User: The target is a thioredoxin-dependent peroxiredoxin from the Bacteroidota/Chlorobiota group.

Target sequence: MNKADDFTLLDQDGKSFTLSENLGKKILLVFYPKDDSLVCTKQLCSYNNNFERFLEKGIQIVGISTDKITSHKSFHSKHNFKFPILSDEEKEVSKKYNALNFLGMSQRKLVLISEDGFIINENSVNPLFYKGTDFILNNLIK

Starting minibinder: MNSFEYLLLIIKFESLEDFRKYLIRQVREYVKENGDEEDEEDGKIILKFIDRIYDYVKENGKGMSEKEKRIEMYYYVNLI

Model: All structures and outcomes here are computed, not measured, so real binding may differ.

User: If p.Leu7Phe/p.Ile10Met/p.Ile45Leu/p.Ile80Glu goes into the binder, is the predicted complex more or less stable?

Model: Much less stable, with no reliable placement of the binder. In the starting design, Leu7 and Ile10 meet target Phe102, Ile45 meets target Leu38, and the terminal Ile80 lies against target Leu38 and Val39, hydrogen-bonding backbone to backbone. Glutamate may suit that greasy patch poorly, though no mutation is tested alone. The start remains the current lead.

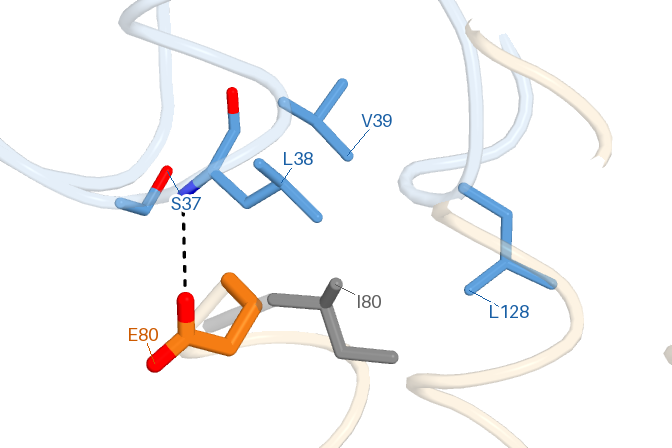
Binder p.Ile80Glu near target Leu38 and Val39, with the old side chain gray, the new one orange and target residues blue. Here and below, any dashes link polar atoms that lie close in one sampled model; the discussion ignores those that don't recur across predictions.

User: How does p.Leu7Tyr/p.Ile71Leu/p.Tyr75Ser/p.Asn78Ser fare against the current lead?

Model: It is predicted to fare worse. Binder Tyr7 keeps target Phe102 and Leu71 now rests against it. In helix 4, however, Ser75 only grazes target Leu103 and Met105, and Ser78 keeps Pro127 but loses Met105. The serines are probably too short to cover this hydrophobic loop.

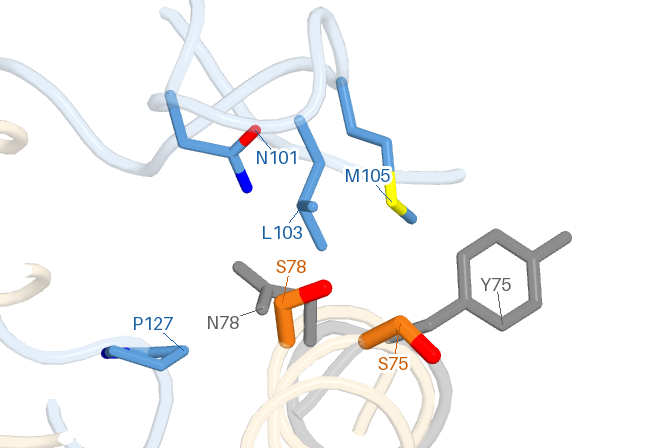
Binder p.Asn78Ser and p.Tyr75Ser near target Leu103, Met105 and Pro127.

User: Is p.Tyr6Glu/p.Tyr30Ala/p.Ile45Ala worth keeping for binding?

Model: No, predicted binding declines. Binder Glu6 gains contact with target Phe102, and Ala30 still reaches target Phe129, but Ala45 nearly loses target Leu38. Binder Leu79 also leaves target Lys34. Trimming to alanine plausibly leaves less nonpolar surface buried.

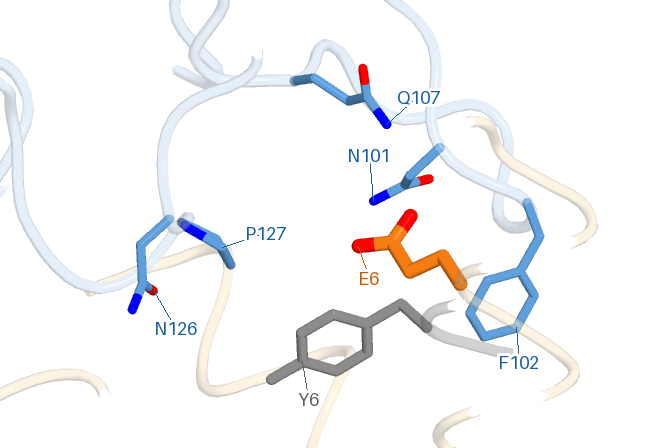
Binder p.Tyr6Glu near target Phe102 and Asn126.

User: Does p.Tyr30His/p.Ile45Leu/p.Val77Ile/p.Leu79Tyr make the modelled complex more or less stable?

Model: More stable, so this becomes the current lead. Binder His30, Leu45 and Tyr79 keep their predecessors' target partners: Phe129, Leu38, and Lys34 with Met105, respectively. Binder Ile77 shifts from target Leu128 to Pro127, and Tyr74 gains a hydrogen bond to target Asn101. The larger side chains at 77 and 79 may fit more snugly, but the credit belongs to the set.

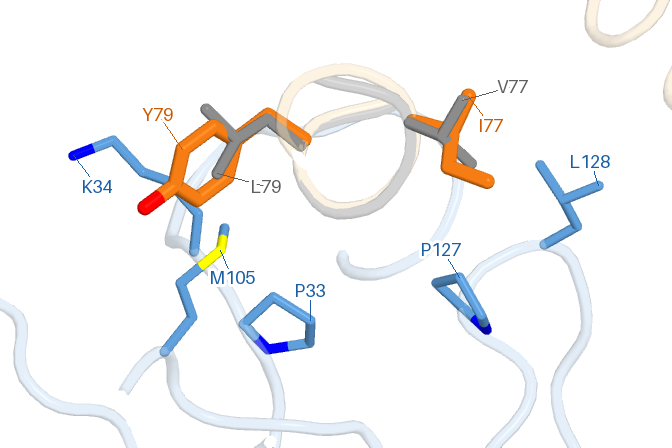
Binder p.Leu79Tyr and p.Val77Ile near target Lys34, Met105, Pro127 and Leu128.

User: How does p.Ser3Phe/p.Asp42Ser/p.Asn78Arg compare with the current lead?

Model: Far worse in the prediction, which finds no convincing docking. The mutations remove binder Ser3, which hydrogen-bonds to the backbone of target Phe102, and Asp42, which forms a salt bridge with target Lys42. Arginine may also be too bulky where binder Asn78 sits between target Met105 and Pro127.

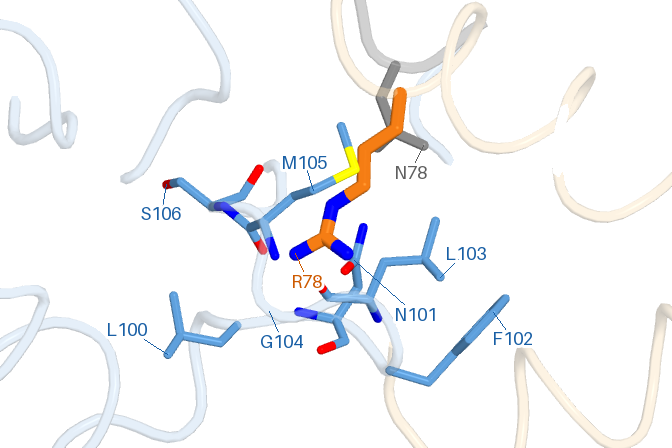
Binder p.Asn78Arg, overlaid on the earlier design's pose, near target Asn101 and Met105.

User: Would p.His30Gln/p.Ile46Phe/p.Tyr74Ala/p.Tyr75Met be worth adopting?

Model: No, predicted binding falls sharply, leaving no trustworthy pose. In the current lead, binder His30 meets target Phe129, Ile46 skims Leu38 and Leu128, and Tyr75 covers Leu103 and Met105. Binder Tyr74 spans target Asn101, Phe102, Leu103 and Pro127, so losing its ring is a likely, though unproven, cause.

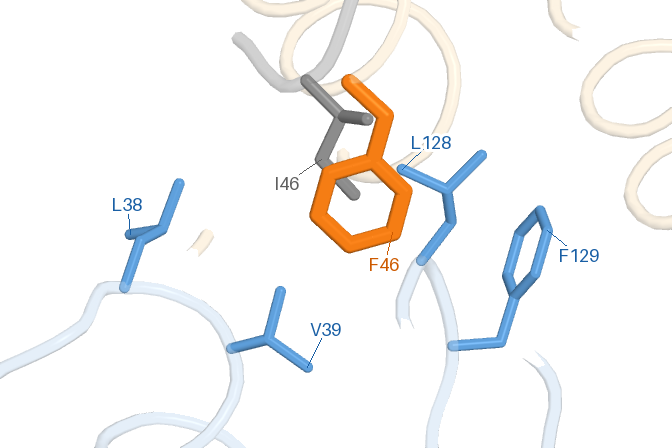
Binder p.Ile46Phe near target Leu38 and Leu128.

User: With p.Leu7Arg/p.Ile11Leu/p.Leu47Glu, is the complex expected to be more or less stable?

Model: About equally stable, and the current lead stays. Binder Arg7 lies against target Phe102 as leucine does, plausibly because its long stem and flat charged tip both suit an aromatic ring. Binder positions 11 and 47 make no lasting target contact before or after.

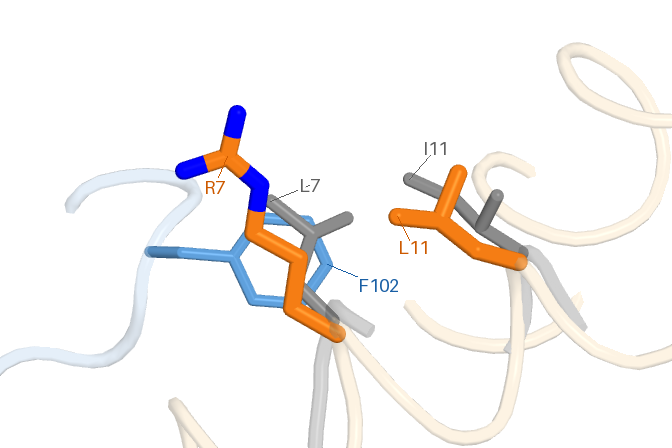
Binder p.Leu7Arg and p.Ile11Leu with target Phe102.

User: How does p.Tyr6Met/p.Leu7Ile/p.Asn78Gly fare?

Model: It is predicted to fare far worse. In helix 1, position 6 still just brushes target Asn126, and Ile7 keeps Phe102. But binder Gly78 loses target Met105 and only grazes Pro127, while Tyr74 loses Leu103 and its bond to Asn101. Glycine has no side chain and favors helices poorly, so it may loosen helix 4.

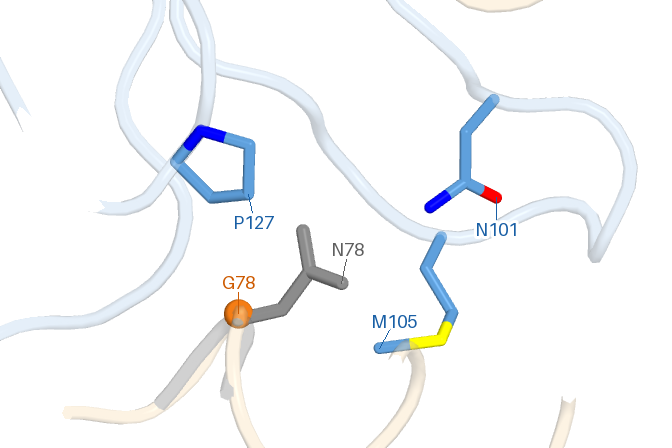
Binder p.Asn78Gly near target Asn101, Met105 and Pro127.

User: Is p.Ser3Asn/p.Val27Ala/p.Asp42Ile/p.Asn78Ser worth keeping?

Model: No, predicted binding drops steeply. Binder Asn3 adds a hydrogen bond to the backbone of target Leu100. However, binder Ala27 almost loses target Phe129, Ile42 touches Lys42 without a salt bridge, and Ser78 again gives up Met105. These losses seem to outweigh the new bond.

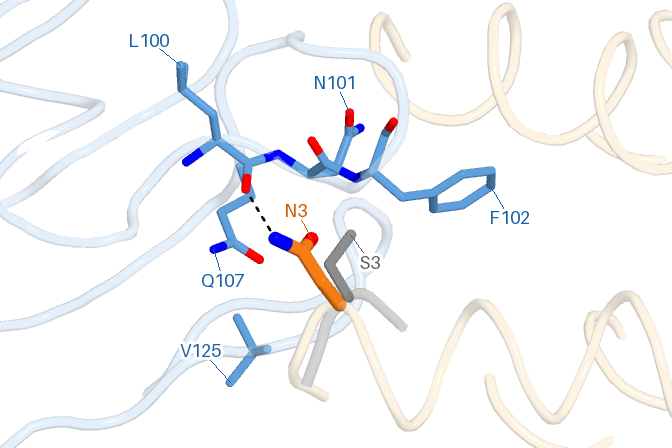
Binder p.Ser3Asn near target Leu100, Asn101 and Phe102.

User: Does p.Gln26Tyr/p.His30Val/p.Ile80Phe raise or lower the complex's predicted stability?

Model: It lowers it. Binder Tyr26 and Val30 both keep target Phe129. Binder Phe80 retains the backbone hydrogen bond with target Val39 but loses the one with Leu38, and binder Glu38 loses its salt bridge to target Lys42. A rigid ring may fit the chain's end less well than isoleucine.

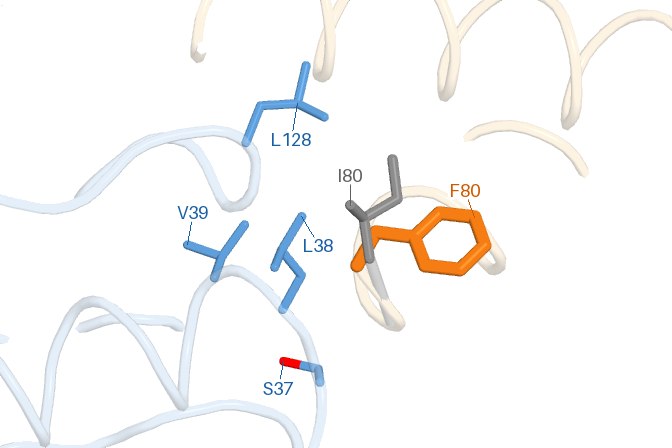
Binder p.Ile80Phe near target Leu38 and Val39.

User: How does p.Gln26Glu/p.Ile77Phe/p.Tyr79Glu measure up to the current lead?

Model: Far worse, with no dependable complex predicted. In the current lead, binder Gln26 meets target Phe129, Ile77 meets Pro127, and Tyr79 meets Lys34 and Met105. Glutamate could in principle pair with that lysine, but charges beside nonpolar residues, or crowding from Phe77, may cost more.

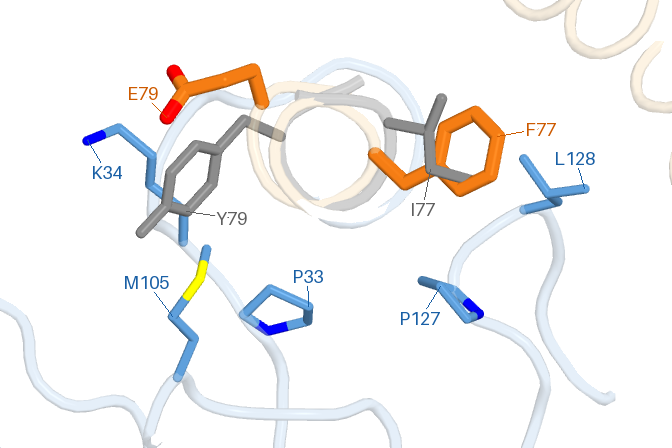
Binder p.Tyr79Glu and p.Ile77Phe near target Lys34, Met105 and Pro127.

User: Would p.Leu7Trp/p.Leu23Val/p.His30Arg be worth taking forward?

Model: No, binding is predicted to weaken. Binder Trp7 keeps target Phe102, and Arg30 keeps Phe129 while adding a hydrogen bond to the Tyr130 backbone. But the shorter Val23 scarcely reaches target Leu128, Gln26 loses Phe129, and Glu38 loses its salt bridge. Looser packing along helix 2 may be responsible.

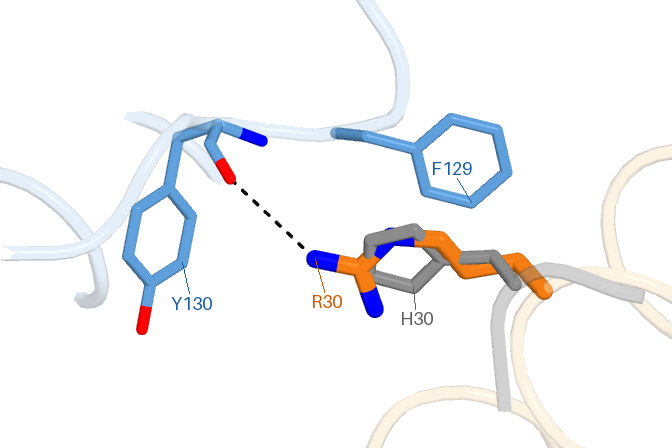
Binder p.His30Arg near target Phe129 and Tyr130.

User: Is the modelled complex more or less stable with p.His30Phe/p.Leu45Tyr/p.Ile46Val?

Model: Less stable. Binder Phe30 still meets target Phe129, Tyr45 still meets Leu38, and position 46 stays at the fringe of Leu38 and Leu128. The contacts don't explain the decline.

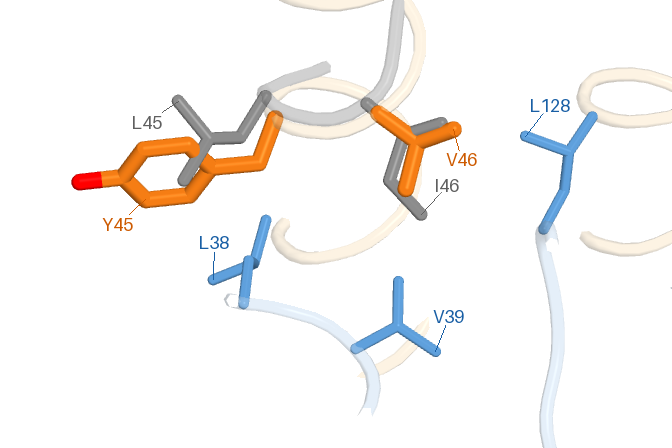
Binder p.Ile46Val and p.Leu45Tyr near target Leu38 and Leu128.

User: How does p.Met1Ala/p.Glu38Arg/p.Phe49Trp/p.Tyr74Gln fare?

Model: Far worse, by prediction. Binder Ala1 only brushes target Ser124, and Trp49 loses a faint contact with Leu38. Binder Arg38 reverses the charge that pairs with target Lys42, ending that salt bridge. Binder Gln74 loses target Asn101 and Leu103 and merely grazes Phe102 and Pro127, again suggesting that this site wants a broad ring.

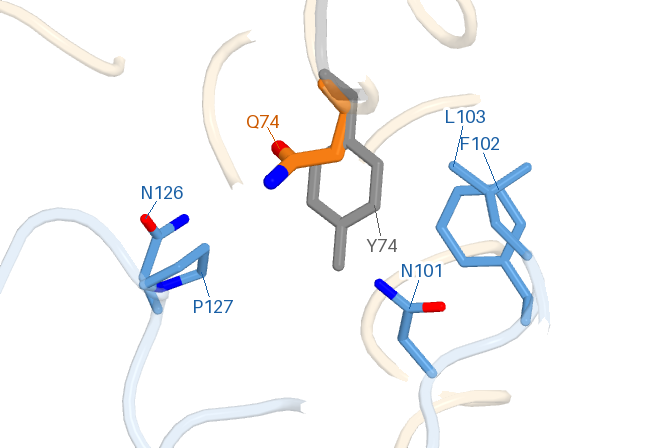
Binder p.Tyr74Gln near target Asn101, Phe102, Leu103 and Pro127.

User: Is p.Tyr6Trp/p.Tyr75Asp/p.Ile77Leu worth adopting?

Model: No, expected binding declines. Binder Trp6 settles against target Asn126 and Pro127, and Leu77 keeps Pro127. But binder Asp75 loses target Met105, and neighboring Tyr74 loses Leu103 and its bond to Asn101. A short, charged side chain probably covers this loop poorly.

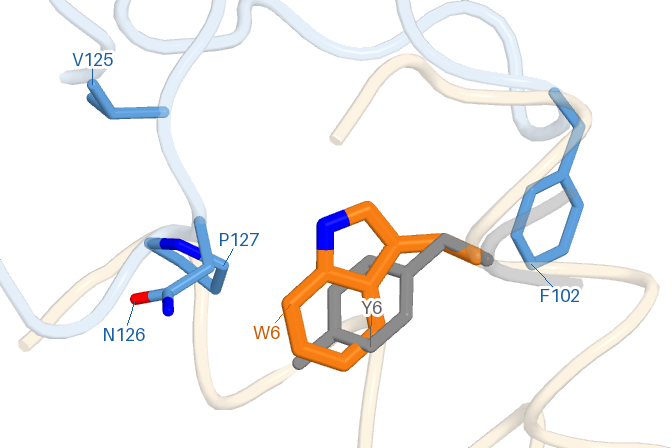
Binder p.Tyr6Trp near target Asn126 and Pro127.

User: Does p.Leu7Arg/p.Phe13Leu/p.Tyr75Lys give a more or less stable predicted complex?

Model: More stable, making it the current lead. Binder Arg7 keeps target Phe102, and position 13 stays off the interface. Binder Lys75 retains both target Leu103 and Met105, presumably through its long hydrocarbon stem. Binder Gln26 trades target Phe129 for a hydrogen bond to Asn126, Tyr79 gains Pro33 and Ile80 gains Val39, although Ile10 leaves Phe102 and Glu38 loses its salt bridge. Arg7 also appears in an earlier neutral trial, which points toward the other mutations without isolating either.

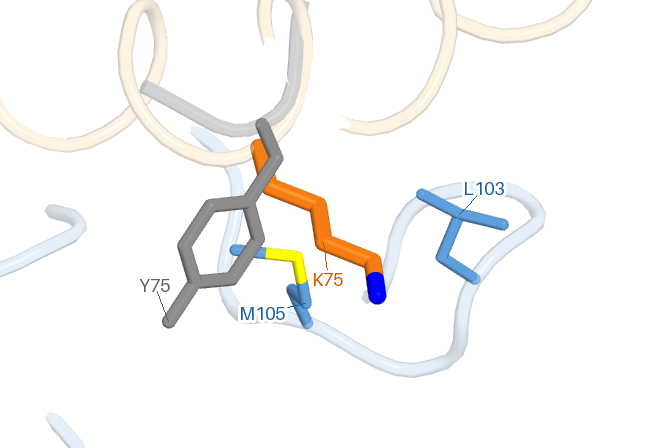
Binder p.Tyr75Lys near target Leu103 and Met105.

User: How does p.Arg7Met/p.Asp42Ser/p.Tyr74Ile/p.Ile77Thr compare with the current lead?

Model: It is predicted to fare far worse. Binder Met7 nearly loses target Phe102, and Ser42 cannot form the salt bridge with Lys42. Binder Ile74 leaves target Phe102 and only skims Leu103, while Thr77 hardly reaches Leu128, the current partner of Ile77. Several anchors weaken together, so none can be singled out.

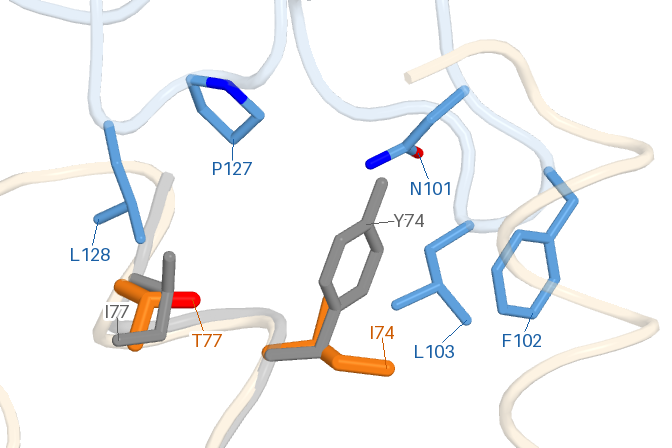
Binder p.Tyr74Ile and p.Ile77Thr near target Phe102, Leu103 and Leu128.

User: Which design comes out best, and what does this target want?

Model: The best carries p.Leu7Arg/p.Phe13Leu/p.Tyr30His/p.Ile45Leu/p.Tyr75Lys/p.Val77Ile/p.Leu79Tyr. It is predicted to bind far better than the start, with a confidently modelled interface.

Final sequence: MNSFEYRLLIIKLESLEDFRKYLIRQVREHVKENGDEEDEEDGKLILKFIDRIYDYVKENGKGMSEKEKRIEMYKYINYI

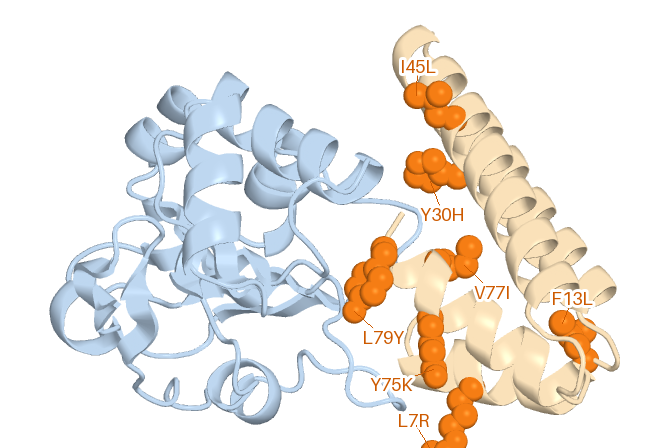
The final complex, with the target pale blue, the binder pale orange and side chains that differ from the start as orange spheres.

The predictions favor close coverage of the target's exposed hydrophobic residues, especially by binder helix 4. That means tyrosine at 74 against target Phe102 and Leu103, a long side chain such as lysine at 75 across Leu103 and Met105, isoleucine at 77 by Leu128, asparagine at 78 by Pro127, and tyrosine at 79 over Pro33, Lys34 and Met105.

Elsewhere, they favor binder Ile80 and Leu45 at target Leu38, Leu23 at Leu128, Val27 and His30 at Phe129, and arginine or leucine at 7 beside Phe102. The polar anchors are binder Ser3 to the target Phe102 backbone, Tyr6 and Gln26 to Asn126, Asp42 to Lys42, and the Ile80 backbone to Val39.

Because mutations always come in groups, each preference is an inference. Still, the predictions disfavor replacing binder Tyr74, Asn78 or Asp42, shortening side chains that cover hydrophobic patches, and placing acidic residues at 75, 79 or 80.